Interviewer: Which surface of the addiction module toxin RelE does this nanobody cover? Both chains are numbered sequentially, with no antibody numbering scheme.

The target: MPKSNTKKGVIYTETFKLTARNLLNFLSTSVEEPKEVLNKQLDEFEKKVVVFPESCQISPDLLELGCDRYRECITRDGYRILYSYDTEQEELTAHVILSKRQSVIQCLFERLIAL

The starting nanobody: QWQLVESGGGLVQAGGSLRLSCTASGRHFTTYPMGWYRQTAGNEREWVAFIRLGLFTDYADSVKGRFTISRDNAKNTVYLQMNSLKPEDTAVYYCARTRTSSVSVGNVDYWGQGTPVTVSS

Designer: It covers a helical face and the neighbouring loop near the target's N-terminus. CDR1 lies against that loop, CDR2 meets hydrophobic and acidic side chains on the helices, and CDR3 reaches target Asn39 and Asp43. All structures here are models, so every effect on binding is a prediction, not a measurement.

Interviewer: Call the best design at each point the parent. What does the binder substitution p.Thr31Arg do?

Designer: Thr31 in CDR1 rests against target Ile11. The variant scores far below the parent and has no reliable placement on the target. Arginine may be too bulky for this spot.

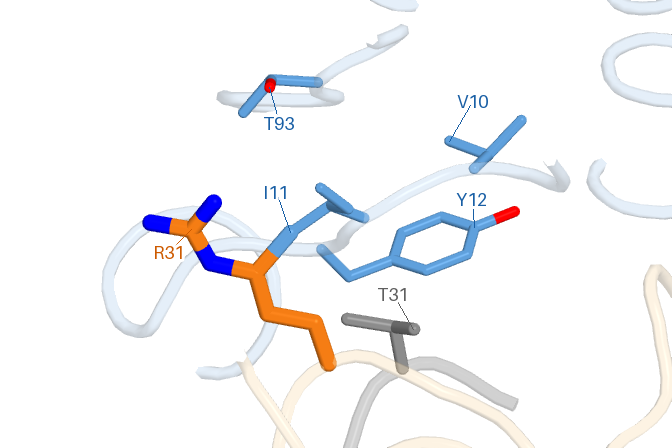
Binder p.Thr31Arg near target Val10, Ile11 and Tyr12, with the old side chain gray, the new one orange and target residues blue. Here and below, any dashes link polar atoms that lie close in one sampled model; the discussion ignores those that don't recur across predictions.

Interviewer: And p.Arg27Asn with p.His28Lys?

Designer: In CDR1, Arg27 grazes target Glu91 and His28 leans on target Ile11. The pair ranks far worse, with no trustworthy bound model. Losing a charge attraction or the ring's packing could be responsible, but the two cannot be separated.

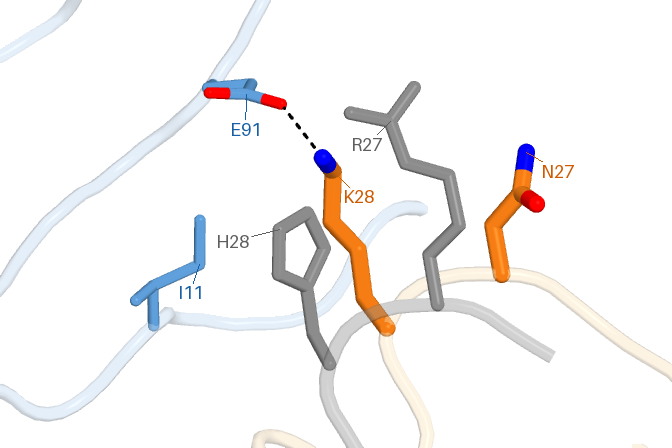
Binder p.Arg27Asn and p.His28Lys with target Ile11 and Glu91.

Interviewer: What about p.Ser101Ala in CDR3?

Designer: Ser101 touches target Asn39 and hydrogen-bonds to target Asp43 through both backbone and side chain. The predicted effect is negative, and the binder's position becomes uncertain. Alanine lacks the hydroxyl, which suggests that the side-chain bond matters.

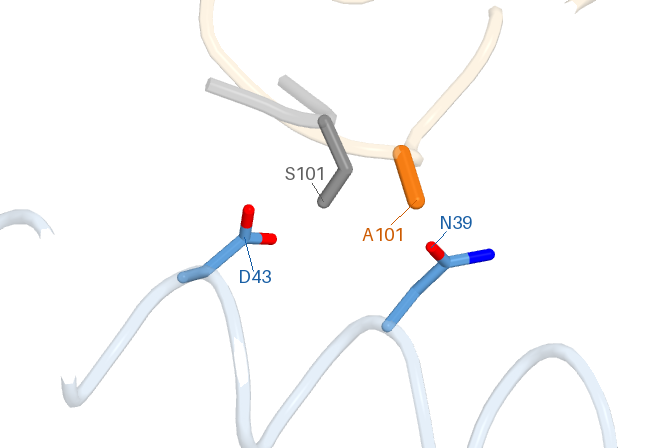
Binder p.Ser101Ala with target Asn39 and Asp43.

Interviewer: How do p.Arg52Ala and p.Phe56Ile fare together?

Designer: Both are in CDR2. Arg52 forms salt bridges with target Asp43 and Glu46, hydrogen-bonds to Asn39 and touches Leu42. Binder Phe56 sits among target Leu24, Lys35, Leu38 and Asn39. The variant is a far poorer predicted binder, without a dependable pose. Removing the arginine's polar network is a plausible cause, though either substitution could contribute.

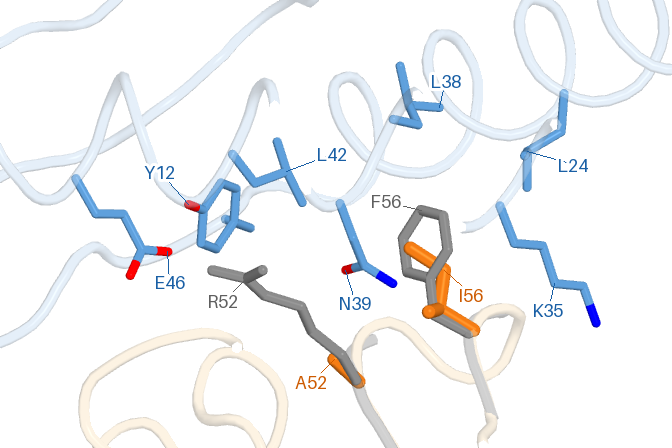
Binder p.Arg52Ala and p.Phe56Ile laid onto the parent's pose, near target Leu24, Leu38, Asn39, Leu42 and Glu46.

Interviewer: What happens with p.Ser101Asp?

Designer: This replaces the serine that bonds to target Asp43. The modelled interaction gets much weaker, and no convincing complex forms. A carboxylate so close to Asp43 would probably be repelled.

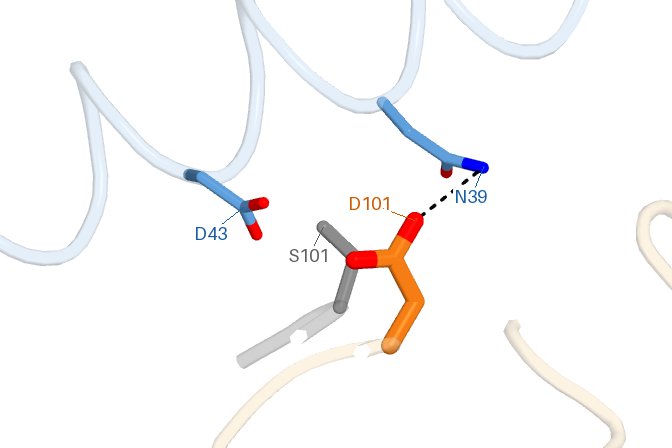
Binder p.Ser101Asp with target Asn39 and Asp43.

Interviewer: And p.Thr31Gly?

Designer: It removes the side chain resting on target Ile11. The variant scores about level with the parent, so it is not kept. Gly31 makes a backbone-to-backbone hydrogen bond with target Tyr12. Binder Tyr32, Leu53 and Arg99 gain contacts with target Ile11, Lys17 and Lys8 respectively, while binder Ser101 loses target Asn39. The gains and losses seem to cancel.

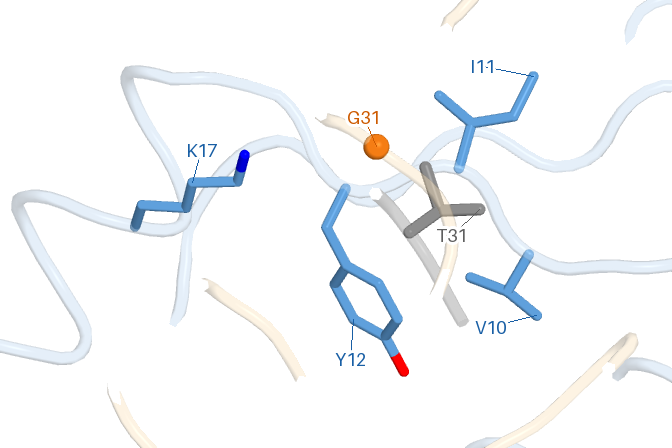
Binder p.Thr31Gly with target Val10, Ile11, Tyr12 and Lys17.

Interviewer: What does p.Leu55Gln do?

Designer: Leu55 in CDR2 hydrogen-bonds through its backbone to target Lys35. The variant ranks far worse and cannot be placed with confidence. That bond does not explain the result, since glutamine has the same backbone. The nearby helix may prefer a hydrophobic neighbour.

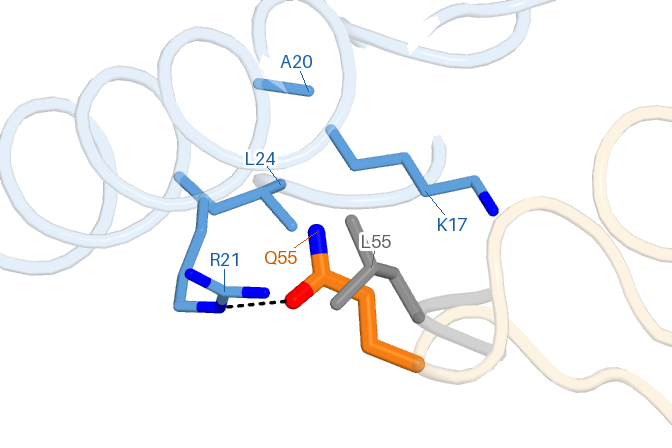
Binder p.Leu55Gln with target Lys17, Ala20, Arg21 and Leu24.

Interviewer: What about p.Asp58Lys?

Designer: Asp58 in CDR2 has no consistent contact with the target. The modelled interaction gets stronger, and this variant becomes the parent. Lys58 forms a salt bridge with target Glu36, and binder Thr57 gains a hydrogen bond to target Lys35, although binder His28 leaves target Ile11. Reversing the charge probably turns repulsion from Glu36 into attraction.

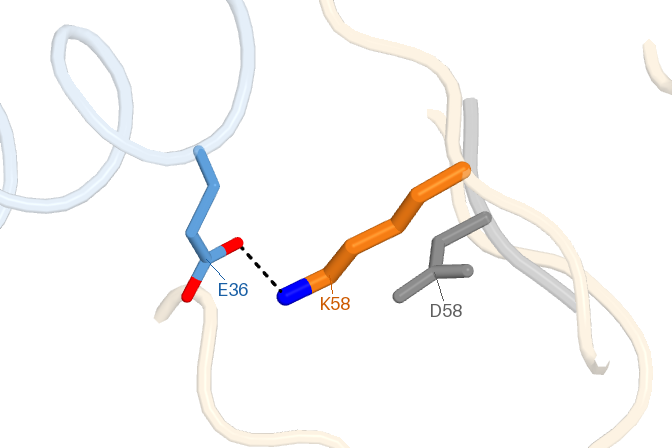
Binder p.Asp58Lys with target Glu36.

Interviewer: How does p.Leu55Phe compare?

Designer: In this parent, Leu55 lies against target Lys17 and keeps its backbone bond to target Lys35. The variant scores below it. Phe55 retains that bond but meets target Arg21 and Leu24 in place of Lys17. Being hydrophobic is apparently not enough, and leucine's shape may fit better.

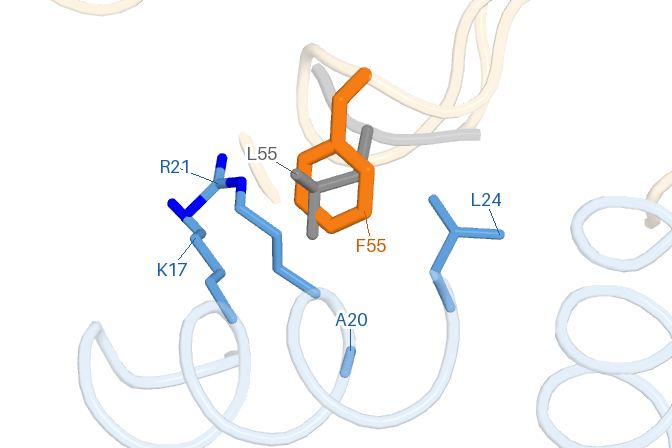
Binder p.Leu55Phe with target Lys17, Ala20, Arg21 and Leu24.

Interviewer: And p.Ser101Asn?

Designer: Ser101 still touches target Asn39 and bonds to target Asp43. The predicted effect is strongly negative, leaving no reliable pose. Asparagine is neutral and can donate hydrogen bonds, so alongside alanine and aspartate it suggests that this site needs both small size and a hydroxyl.

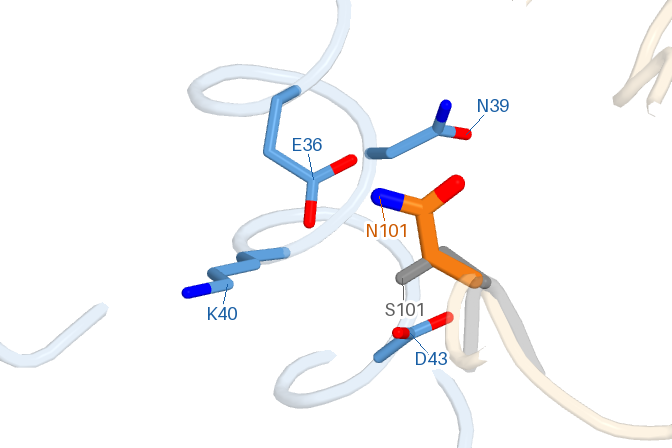
Binder p.Ser101Asn laid onto the parent's pose, near target Glu36, Asn39, Lys40 and Asp43.

Interviewer: What comes of p.Arg52Gln with p.Thr100Arg?

Designer: Arg52 engages target Asn39, Leu42, Asp43 and Glu46, while Thr100 in CDR3 touches Asp43. The variant scores far below the parent, and its placement is unresolved. Glutamine cannot make salt bridges, and an arginine at position 100 may fail to replace them or do harm of its own.

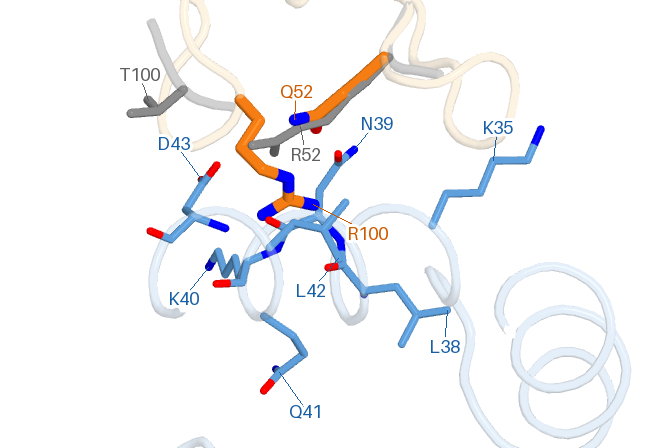
Binder p.Arg52Gln and p.Thr100Arg laid onto the parent's pose, near target Asn39, Lys40, Leu42 and Asp43.

Interviewer: What about p.Tyr32Arg?

Designer: Tyr32 in CDR1 only brushes target Gly9. The variant is a poorer predicted binder. Arg32 makes glancing contact with target Gly9, Val10 and Glu91. Binder Thr31 shifts from target Val10 to Tyr12, binder Leu53 gains target Phe16, and binder Thr57 loses its bond to target Lys35. These shifts offer no clear explanation.

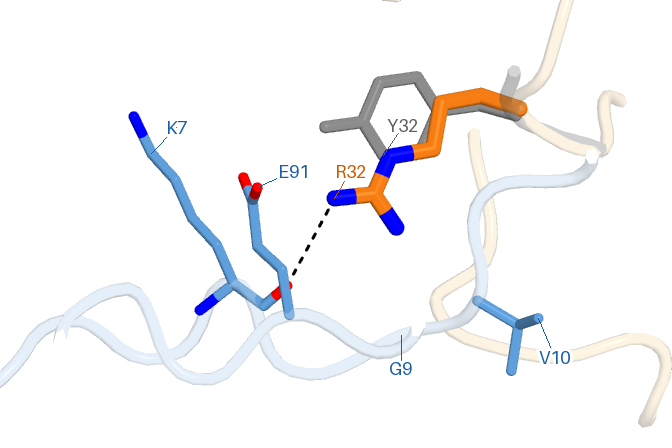
Binder p.Tyr32Arg, with the parent laid onto the new pose, near target Lys7, Gly9, Val10 and Glu91.

Interviewer: How does p.Leu55Gly fare?

Designer: It strips away the side chain lying against target Lys17. The modelled interaction gets much weaker, with no settled arrangement of the chains. Glycine probably sacrifices packing and loosens CDR2. Taken with glutamine and phenylalanine, this points to a medium-sized aliphatic side chain here.

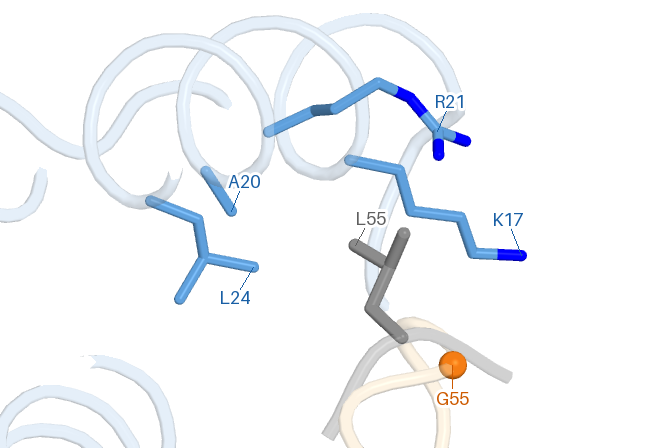
Binder p.Leu55Gly laid onto the parent's pose, near target Lys17, Ala20, Arg21 and Leu24.

Interviewer: And p.Thr31Arg combined with p.Arg52Ala?

Designer: Thr31 contacts target Val10 and Ile11, and binder Arg52 holds its network around target Asn39, Asp43 and Glu46. The variant ranks worse and adopts a different pose. Arg31 skims target Glu14 and Lys17, while Ala52 makes no lasting contact. Lost salt bridges and added bulk could each encourage the move.

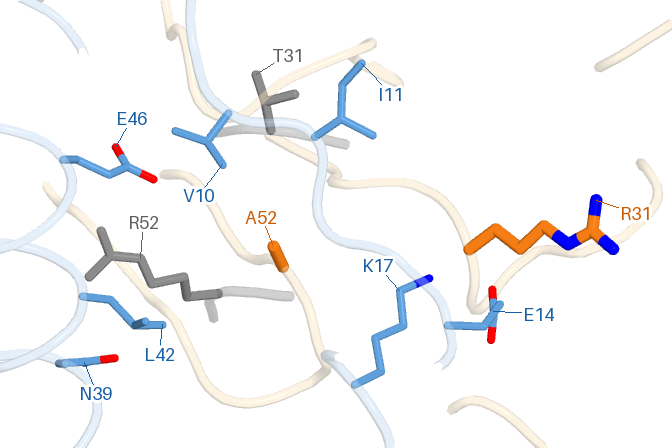
Binder p.Thr31Arg and p.Arg52Ala with target Val10, Ile11, Glu14, Lys17, Asn39, Leu42 and Glu46.

Interviewer: What does p.Phe56Ile do alone?

Designer: Phe56 here contacts target Leu24, Lys35, Leu38, Asn39 and Leu42. The variant is a better predicted binder and becomes the parent, retaining Lys58. Ile56 keeps target Lys35, Leu38 and Asn39. Binder Leu53 now reaches target Leu42, and binder Leu55 gains target Arg21 while losing its backbone bond to Lys35. The smaller side chain may let its neighbours settle against the helices. This also suggests that p.Arg52Ala drives the loss when the two are paired, although that comparison uses a different parent.

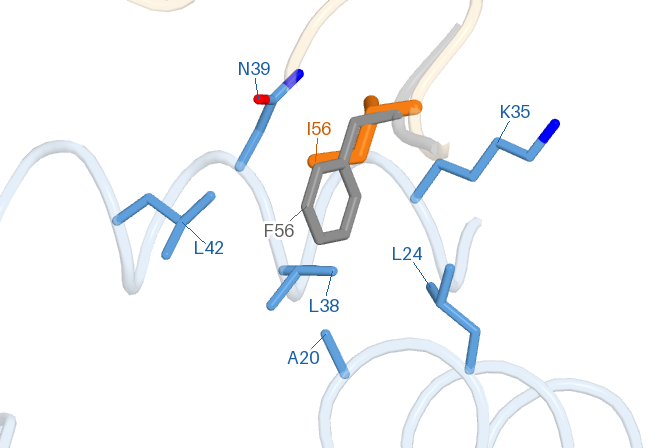
Binder p.Phe56Ile with target Leu24, Lys35, Leu38, Asn39 and Leu42.

Interviewer: What about p.Thr31Gly with p.Thr98Leu?

Designer: Thr31 now rests on target Gly9 and Val10, while Thr98 in CDR3 has no persistent target contact. The predicted effect is positive, so both substitutions pass into the new parent. Gly31 lightly touches target Val10, Tyr12 and Glu46, and Leu98 has no regular partner on the target either. The contacts do not explain the gain, which might reflect loop shape. Glycine alone is neutral in an earlier parent and leucine is never tried alone, so neither can take the credit.

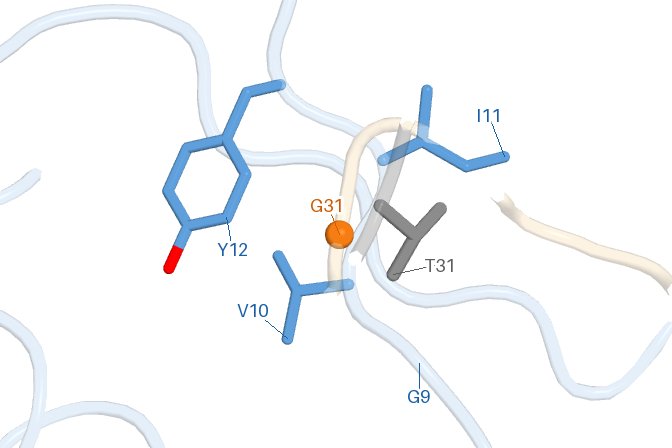
Binder p.Thr31Gly with target Gly9, Val10, Ile11 and Tyr12.

Interviewer: How do p.His28Tyr and p.Thr57Glu compare?

Designer: His28 sits against target Gly9, Ile11 and Glu91, and Thr57 in CDR2 just reaches target Lys35. The variant ranks about the same, so the parent stays. Tyr28 contacts target Lys8, Gly9 and Ile11, and Glu57 forms a salt bridge with target Lys35. However, binder Tyr32 loses its hydrogen bond to the backbone of target Gly9, and binder Leu55 loses target Ala20, which may offset the new contacts.

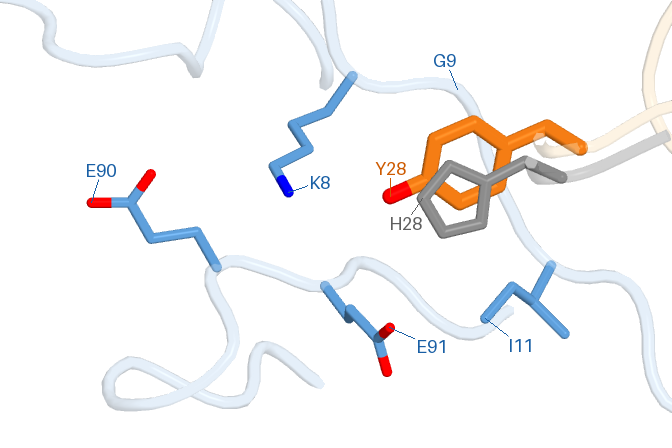
Binder p.His28Tyr with target Lys8, Gly9, Ile11, Glu90 and Glu91.

Interviewer: Which design ranks best overall?

Designer: The one carrying p.Thr31Gly, p.Phe56Ile, p.Asp58Lys and p.Thr98Leu. It ranks far better than the start, and its interface is predicted with confidence.

Its sequence: QWQLVESGGGLVQAGGSLRLSCTASGRHFTGYPMGWYRQTAGNEREWVAFIRLGLITKYADSVKGRFTISRDNAKNTVYLQMNSLKPEDTAVYYCARLRTSSVSVGNVDYWGQGTPVTVSS

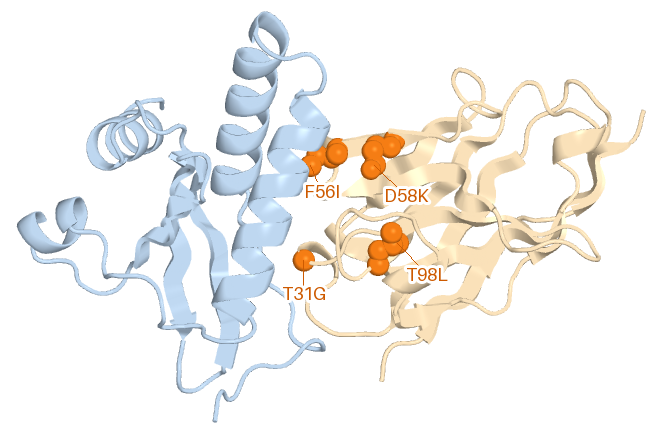
The whole final complex, with the target pale blue, the binder pale orange and side chains that differ from the start as orange spheres.

Interviewer: So what does this target want from a binder?

Designer: The predictions favor positive charge facing its acidic helix: binder Arg52 at target Asp43 and Glu46, and binder Lys58 at target Glu36. Every variant lacking Arg52 ranks worse, though none changes it alone. Target Asp43 also appears to want the small hydroxyl side chain of binder Ser101.

For packing on the helices, the models favor aliphatic side chains in CDR2: leucine at 55 and isoleucine at 56, beside the unvaried Leu53 on target Tyr12, Phe16 and Leu42. In CDR1, Arg27 pairs with target Glu91, while His28 and Tyr32 hold the target's N-terminal loop. Binder position 31 does best when small, with glycine favored in company with Leu98.

On the binder, the predictions argue against arginine at 31 or 32, replacing 27 and 28 together with asparagine and lysine, and alanine, aspartate or asparagine at 101. They also disfavor glutamine or glycine at 55, and phenylalanine where an aliphatic side chain serves at 55 or 56.